# A nanobody on a bacterial BAG domain: what the interface rewards

The target is a BAG domain-containing protein from Bacteria, and the binder is a nanobody of 122 residues. Residues are numbered sequentially along each chain as shown, not by an antibody scheme.

Target sequence: MSKEIEEIRSQIDGLVEKVADLAMQDLRDTISAGEEKSSFKEKQLVRVRRSLEKASHLLLGLDE

Starting binder sequence: QVQLVESGGGSVQPGGSLRLSCVVSGYTIITATMGWFRQVPGKGLEWVSGIRGSRGTAYYADSVKGRFTISQDNAKNTVYLQMNSLKPEDTAMYYCAALIFYPGADSYYVYWGKGTQVTVSS

Predicted structure:
């Protein structure tokens, strides 16, 4: 029961890490193109990360 | 205040080695995504290597795979780039970068060091 919640939270934490990878990839792609970073894409990546962190936190509340 | 200070650059002959260091203050590298970039005069900035602080997962550009190794020392809050089998085309100014997500911010932030010069020539 709590093992399954911990496994789901671990997968969510992995996705949070991948969002940081996407941000770094966006940085290197923007630099390669000689462009400025998109405010929209940056804000969307932040929103995605926040949503994943919120989901992980909500799961922690089930294990109380 | 987040600050990055690179060191370890210098001049070497082809086939030589150097180890670059990037000391970070004001933020823990464990929760940052760290990277190395380089710039050849007259050309754009090129990504070299990255490391995901929390898991230590390393990534490399194809041009440096097998020759460069990125690593971190969490106790010293320092990222390293071990550069082996150096070639003249590796000559560049090398920059450390930190990509950070702050709680409550509506954007992520990128911090850069001032760079350290690497010169590979006969």
């Amino acid at each position: 029961m709590s093992k399954e919640i911990e496994e789901i939270r671990s997968q969510i934490d992995g996705l949070v890490e991948k969002v940081a990878d996407l941000a770094m990839q966006d940085l290197r792609d923007t630099i390669s193109a000689g462009e400025e970073k998109s405010s929209f894409k940056e804000k969307q990546l932040v929103r995605v990360r926040r949503s994943l962190e919120k989901a992980s936190h909500l799961l922690l509340g089930l294990d109380e | 205040q987040v600050q990055l200070v690179e060191s370890g650059g210098g001049s070497v002959q082809p086939g030589g080695s150097l180890r670059l260091s990037c000391v970070v203050s004001g933020y823990t590298i464990i929760t940052a995504t760290m990277g190395w970039f380089r710039q050849v005069p007259g050309k754009g900035l090129e990504w070299v290597s990255g490391i995901r602080g929390s898991r230590g997962t390393a990534y490399y550009a194809d041009s440096v795979k097998g020759r460069f190794t990125i690593s971190q020392d969490n106790a010293k809050n320092t990222v390293y780039l071990q550069m082996n089998s150096l070639k003249p085309e590796d000559t560049a100014m090398y920059y450390c970068a930190a990509l950070i997500f702050y709680p409550g911010a509506d954007s992520y932030y990128v911090y850069w060091g001032k760079g350290t010069q690497v010169t590979v020539s006969s």

The starting nanobody sits on a helical surface of the target, and that surface has three parts. Its greasy center is M24, L27 and I31, with A20, A23 and V46 close by. The binder covers it with L99, F101 and V110 from CDR3, T33 from CDR1, and the framework residues F37, L45 and W112. To one side lie the acidic target residues E17 and D21, which face CDR2: R52 forms salt bridges with both, S54 hydrogen-bonds to E17, and Y59 hydrogen-bonds to D21. To the other side, target residues K37, E42, R49 and R50 meet the rest of CDR3, where S107 and Y108 both reach E42.

Structures and effects alike are computed: each outcome is a structure prediction model's scoring of the interface, and no experiment has confirmed any of them. Each step tests one replacement on the best design so far.

## Step 1: V110N

V110, late in CDR3, packs against target L27 in the greasy center. The replacement puts a polar amide there. For V110N, the model expects binding to fall sharply, so V110 stays. It finds no reliable placement for N110, and no new contact can be read. The likely reason is polarity: asparagine offers a hydrophobic neighbor like L27 much less than valine does.

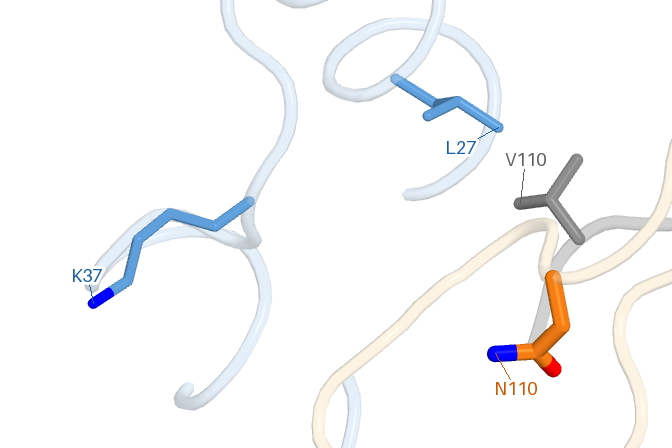
Close-up of V110N, with the old side chain in gray, the new one in orange, and target residues L27 and K37 in blue. Only one of the repeated predictions is pictured each time, with dashes for its possible hydrogen bonds; the text counts only contacts that most of the models share.

## Step 2: R55I

R55, in CDR2, lies at the rim of the interface, only grazing target residues S10, D13, G14 and E17. Isoleucine removes its positive charge. Predicted binding with R55I holds at about the same level, and the best design so far is unchanged. I55 keeps only a loose contact with E17. Since R55 had no firm contact to lose, the small effect is unsurprising.

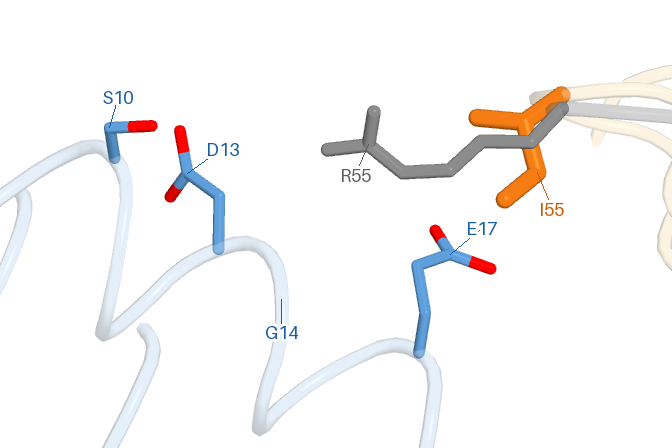
Close-up of R55I, with target residues S10, D13, G14 and E17.

## Step 3: Y108R

Y108, in CDR3, packs on target residues A23, K37 and E42 and hydrogen-bonds to D26. Arginine swaps the aromatic ring for a long, positively charged chain, with acidic E42 and D26 nearby. Following Y108R, predicted binding to the target is plainly reduced, and Y108 is retained. The model cannot place R108 with confidence. Losing the ring probably costs more than any attraction to the acids returns.

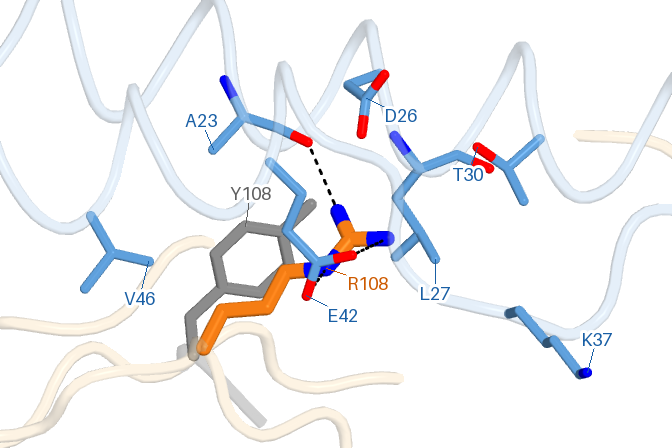
Close-up of Y108R, with target residues including A23, D26, K37 and E42.

## Step 4: G104E

G104, in CDR3, has only a loose contact with target R50. Glutamate adds a side chain whose negative charge could, on paper, suit that arginine. Probably, G104E leaves the binder binding the target much less tightly, by the model's estimate, and the glycine stays. No dependable position emerges for E104, so the contacts do not explain the loss. One possibility is that the loop needs glycine's small size or flexibility here.

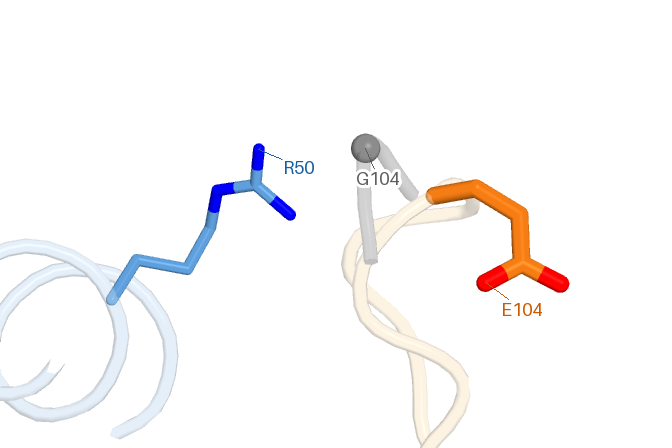
Close-up of G104E, with target residue R50.

## Step 5: L99K

L99, at the start of CDR3, packs on target residues A23 and M24. Lysine is also long, but ends in a positive charge. For L99K, the model expects a steep fall in binding, and L99 is kept. The pose of K99 is too uncertain to interpret. A charge set against alanine and methionine is a plausible cause, since burying it there would be costly.

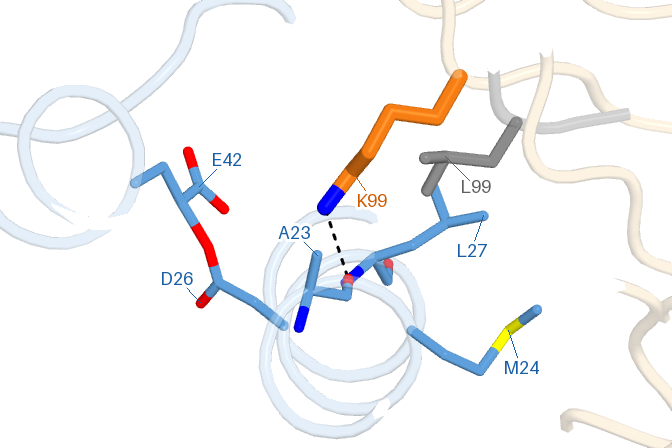
Close-up of L99K, with target residues including A23, M24, L27 and E42.

## Step 6: Y108W

This step returns to Y108 and its contacts with target A23, K37, E42 and D26. Tryptophan keeps an aromatic side chain but makes it larger and changes its polar group. Predicted binding with Y108W worsens greatly, so tyrosine remains. W108 has no trustworthy placement. Aromaticity alone is evidently not enough for the model, and the extra bulk may be the problem.

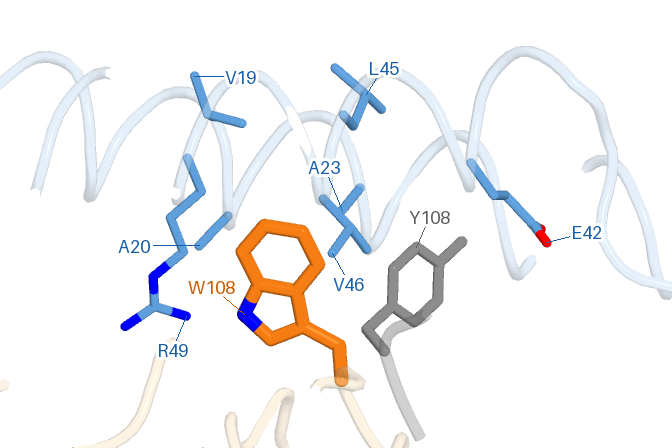
Close-up of Y108W, with target residues including A23, E42, L45 and V46.

## Step 7: Y59E

Y59, in CDR2, hydrogen-bonds to target D21. Glutamate gives up the ring and brings a negative charge to a neighborhood that holds both acidic D21 and basic R28. Following Y59E, predicted binding to the target is enhanced, and E59 is carried forward in the new best design so far. The hydrogen bond to D21 is gone, and E59 instead forms a salt bridge with target R28. That pairing of opposite charges is the likely source of the gain.

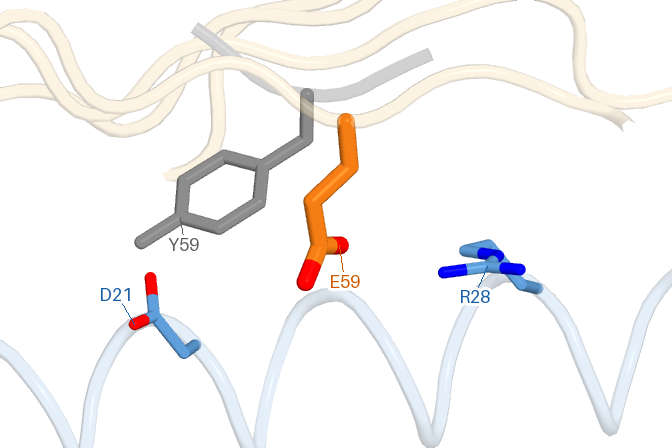
Close-up of Y59E, with target residues D21 and R28.

## Step 8: S107T

In the design now carrying E59, S107 of CDR3 packs on target E42. Threonine keeps the hydroxyl and adds a methyl group. Probably, S107T leaves the binder binding the target about as tightly, on the model's reckoning, and S107 stays. T107 hydrogen-bonds to E42, while the backbone hydrogen bond from neighboring Y108 to E42 disappears. One polar contact with E42 seems to replace another, which would fit the level result.

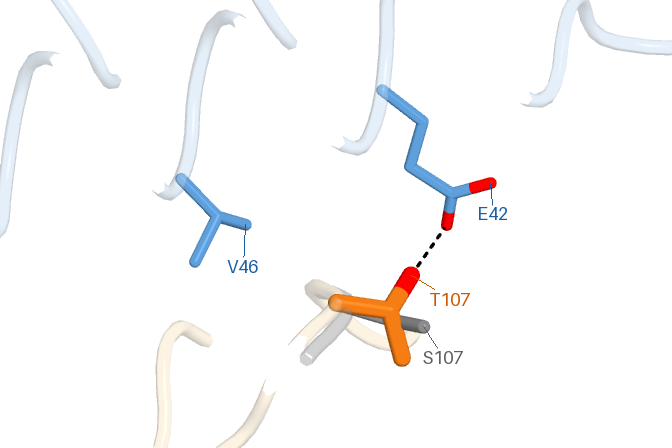
Close-up of S107T, with target residues E42 and V46.

## Step 9: Y108P

Y108 now packs on target residues A23, E42, L45 and V46, and its backbone hydrogen-bonds to E42. Proline removes the aromatic ring and stiffens the backbone. For Y108P, the model expects binding to drop steeply, and the replacement is dropped. P108 cannot be placed reliably. Proline's small, rigid ring is a poor stand-in for tyrosine's broad aromatic one, though loss of the ring and stiffening of the loop cannot be separated here.

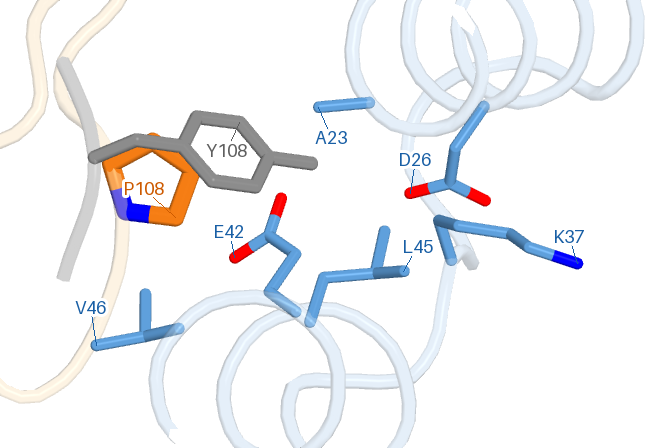
Close-up of Y108P, with target residues including A23, E42, L45 and V46.

## Step 10: R52T

R52, in CDR2, packs on target residues E17 and D21 and forms salt bridges with both. Threonine is shorter and uncharged, so those salt bridges must go. Predicted binding with R52T improves, and T52 joins E59 in the best design so far. T52 still packs on E17 and D21 and hydrogen-bonds to D21. These contacts show what survives, but they do not explain why losing two salt bridges should help.

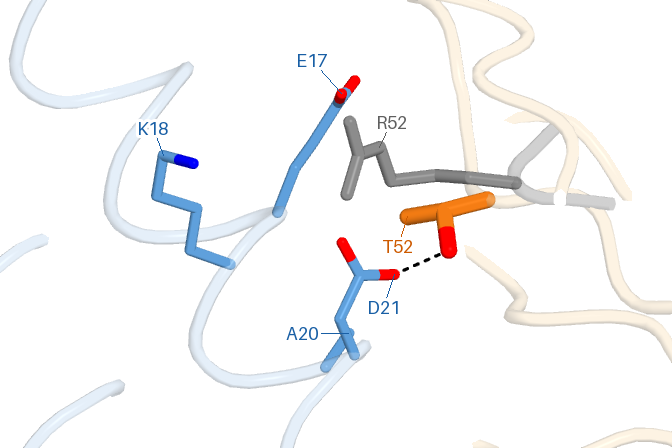
Close-up of R52T, with target residues including E17 and D21.

## Step 11: G53K

G53 sits next to T52 in CDR2 and makes only slight contact with target E17. Lysine adds a long, positively charged side chain beside the acidic patch. Following G53K, predicted binding to the target is enhanced again, and K53 is kept alongside E59 and T52. K53 packs on E17 and A20, and its backbone hydrogen-bonds to D21. S54 now packs on E17 and K18, with its own backbone hydrogen bond to D21. In exchange, T52 loses its hydrogen bond to D21 and its packing there, and F37 leaves M24. A positive charge near E17 and D21 is the simplest explanation.

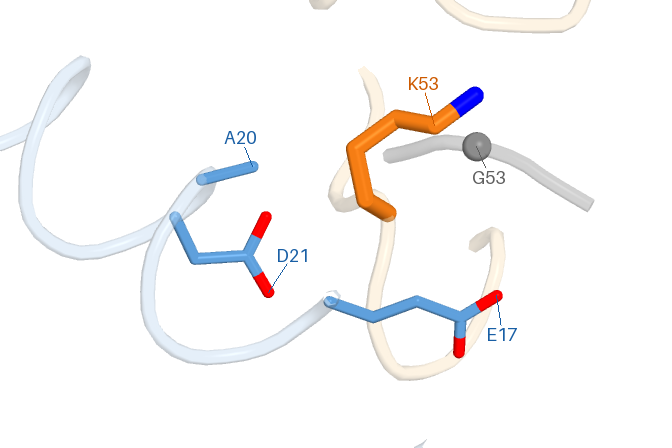
Close-up of G53K, with target residues E17, A20 and D21.

## Step 12: Y108S

Y108 still packs on target residues A23, E42, L45 and V46, with its backbone hydrogen-bonded to E42. Serine keeps a hydroxyl but loses the ring. Probably, Y108S leaves the binder binding the target less tightly, the model suggests, and by a plain margin; Y108 stays. S108 hydrogen-bonds to E42 through both backbone and side chain, and L99 gains packing on L27, while the backbone hydrogen bond from G104 to R50 is lost. Polar contact with E42 apparently cannot make up for the missing aromatic surface.

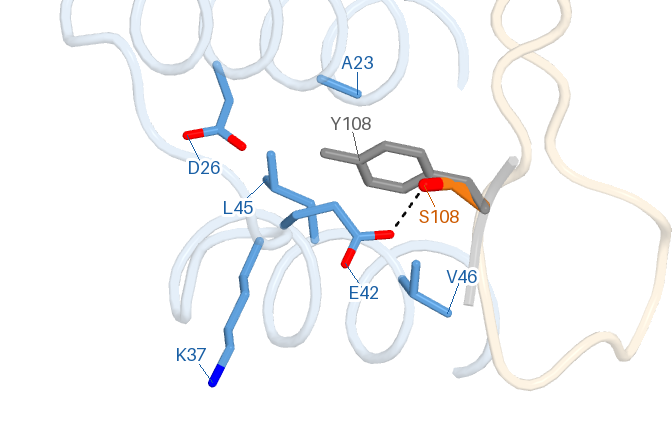
Close-up of Y108S, with target residues including A23, E42, L45 and V46.

## Step 13: K53R

K53 packs on target residues E17 and A20, and its backbone hydrogen-bonds to D21. Arginine keeps the positive charge on a different head group. For K53R, the model expects binding to hold, and K53 remains. R53 preserves all of those contacts and adds a salt bridge with E17. Both residues bring a positive charge to the acidic patch, which probably accounts for the similar result.

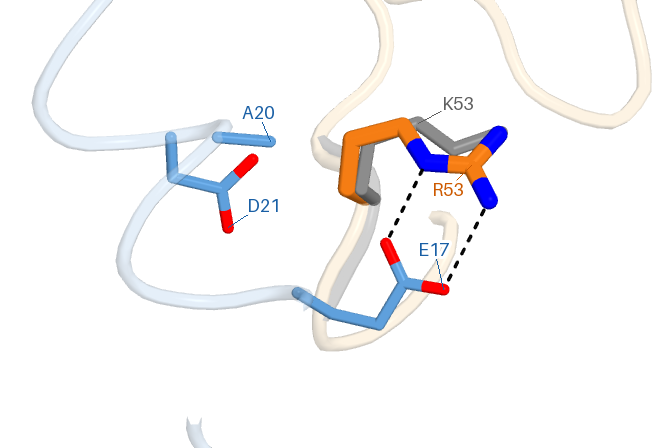
Close-up of K53R, with target residues E17, A20 and D21.

## Step 14: L99I

L99 packs on target residues A23 and M24. Isoleucine is equally greasy, with its branch closer to the backbone. Predicted binding with L99I holds, and L99 is retained. I99 touches A23 and M24 as before and also reaches L27, while F37 regains M24. The extra contacts bring no clear gain, but keeping a hydrophobic side chain of the same size likely explains why nothing is lost.

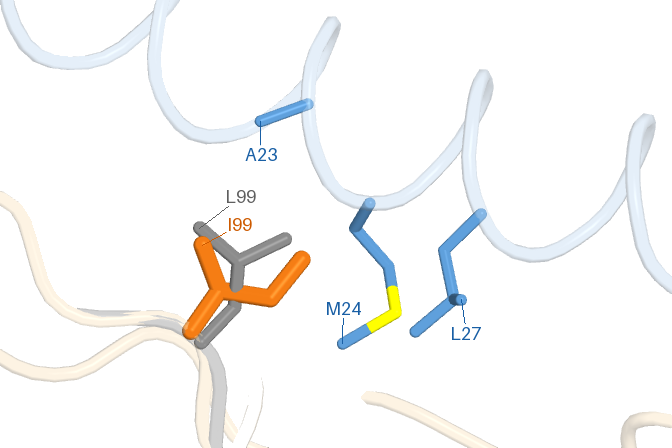
Close-up of L99I, with target residues A23, M24 and L27.

## Step 15: T33Y

T33, in CDR1, packs on target M24. Tyrosine is much larger and brings an aromatic ring. Following T33Y, predicted binding to the target is severely reduced, so T33 stays. Y33 hydrogen-bonds to E17 and R49 and packs on A20, yet its contact with M24 is gone. K53 also loses A20, and D106 loses a salt bridge with R50. The added bulk probably disturbs neighboring contacts more than the new hydrogen bonds repay.

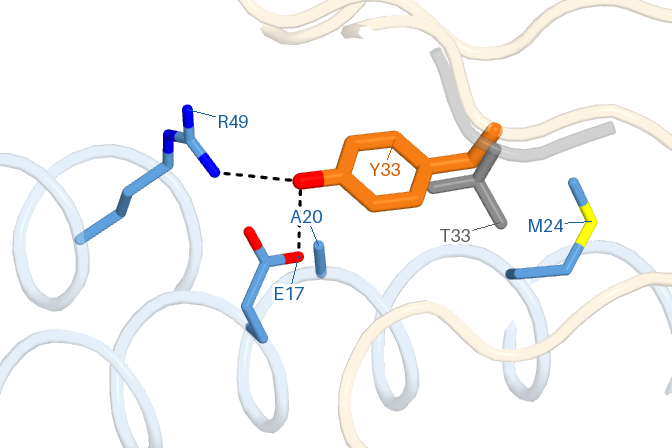
Close-up of T33Y, with target residues E17, A20, M24 and R49.

## Step 16: S107G

S107 both packs on and hydrogen-bonds to target E42. Glycine removes the side chain altogether. Probably, S107G leaves the binder binding the target just as tightly, as far as the model can tell, and S107 remains. G107 has only loose contact with E42 and V46. G104 and D106 lose their polar contacts with R50, and Y108 no longer packs on L45. The contacts alone would suggest a loss, so they do not explain the level outcome.

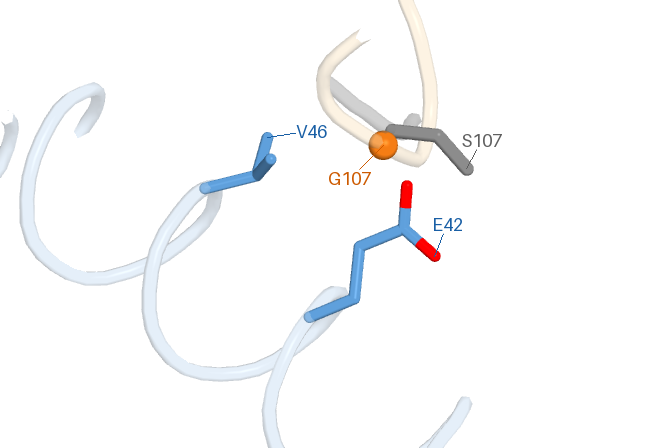
Close-up of S107G, with target residues E42 and V46.

## Step 17: Y108N

Y108 again starts from packing on target residues A23, E42, L45 and V46, plus its backbone hydrogen bond to E42. Asparagine is smaller and polar, with no ring. For Y108N, the model expects binding to fall heavily, and tyrosine is kept. N108 only skims A23, E42 and V46, although the backbone of Y102 gains a hydrogen bond to R49. The lost aromatic packing is the likely cause.

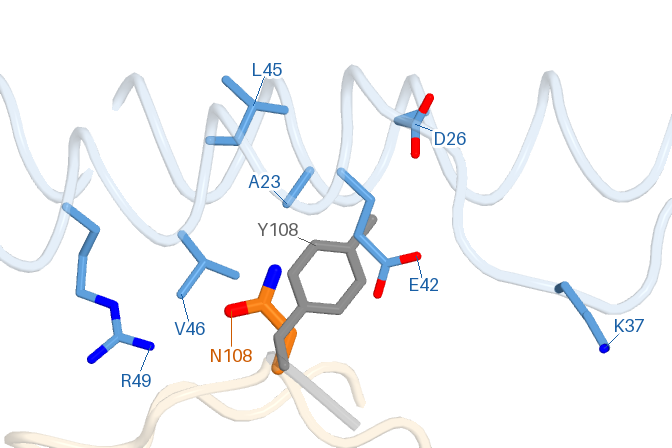
Close-up of Y108N, with target residues including A23, E42, L45 and V46.

## Step 18: Y108W

Tryptophan is tested again at 108, this time with E59, T52 and K53 in place. Y108 has the same contacts as in the previous step. Predicted binding with Y108W worsens greatly here too, and Y108 stays. W108 packs on target residues V19, A20, A23 and E42, and D106 gains V46. Meanwhile F37 loses L27, L45 loses I31, and F101 loses A20. The larger ring makes contacts of its own but seems to upset the packing around it.

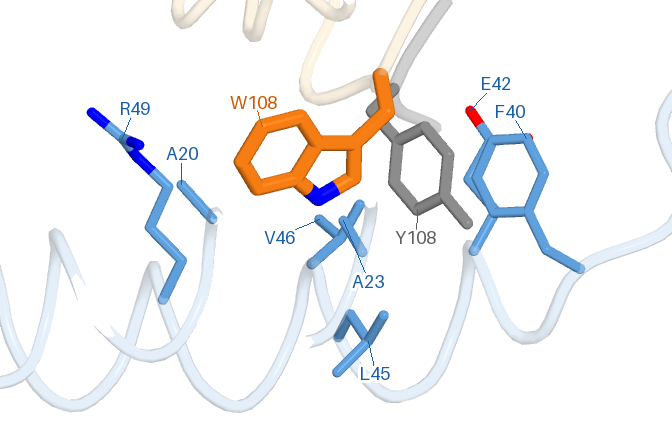
Close-up of Y108W, with target residues including A20, A23, E42 and V46.

## The final design and what this target wants

The best design overall carries Y59E, R52T and G53K. Its predicted binding is far better than that of the starting nanobody, and the model is moderately confident in its interface.

Final binder sequence: QVQLVESGGGSVQPGGSLRLSCVVSGYTIITATMGWFRQVPGKGLEWVSGITKSRGTAEYADSVKGRFTISQDNAKNTVYLQMNSLKPEDTAMYYCAALIFYPGADSYYVYWGKGTQVTVSS

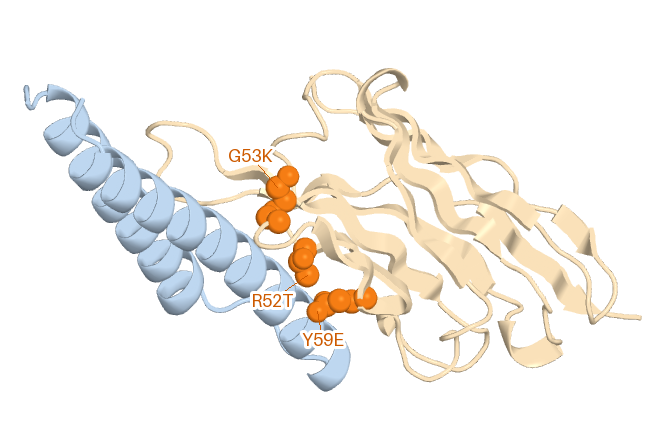
The whole final complex, with the target in pale blue, the binder in pale orange, and the side chains that differ from the start as orange spheres.

The predictions favor a greasy core at the center of the site. Position 99, against target A23 and M24, accepts leucine or isoleucine but not lysine. Position 110, against L27, favors valine over asparagine, the only alternative tried.

Position 108 is the most demanding. Tyrosine is preferred over arginine, tryptophan, proline, serine and asparagine, so neither an aromatic ring alone nor hydrogen bonds to E42 alone will do. The side chain should combine tyrosine's ring with its size.

In CDR2, charge should be matched to the target residue it meets. A glutamate at 59 suits R28, and a lysine or arginine at 53 suits the acidic patch of E17 and D21. More charge is not always better, though: threonine at 52 is favored over arginine despite the lost salt bridges, for reasons the contacts leave open.

Bulk is best avoided at position 33, where threonine is favored over tyrosine, and at 104, where glycine is favored over glutamate. Positions 55 and 107 look tolerant, so changes there promise little by themselves. New contacts are also a poor guide when taken alone: T33Y and the second Y108W both gain some, yet both are predicted to bind far less tightly.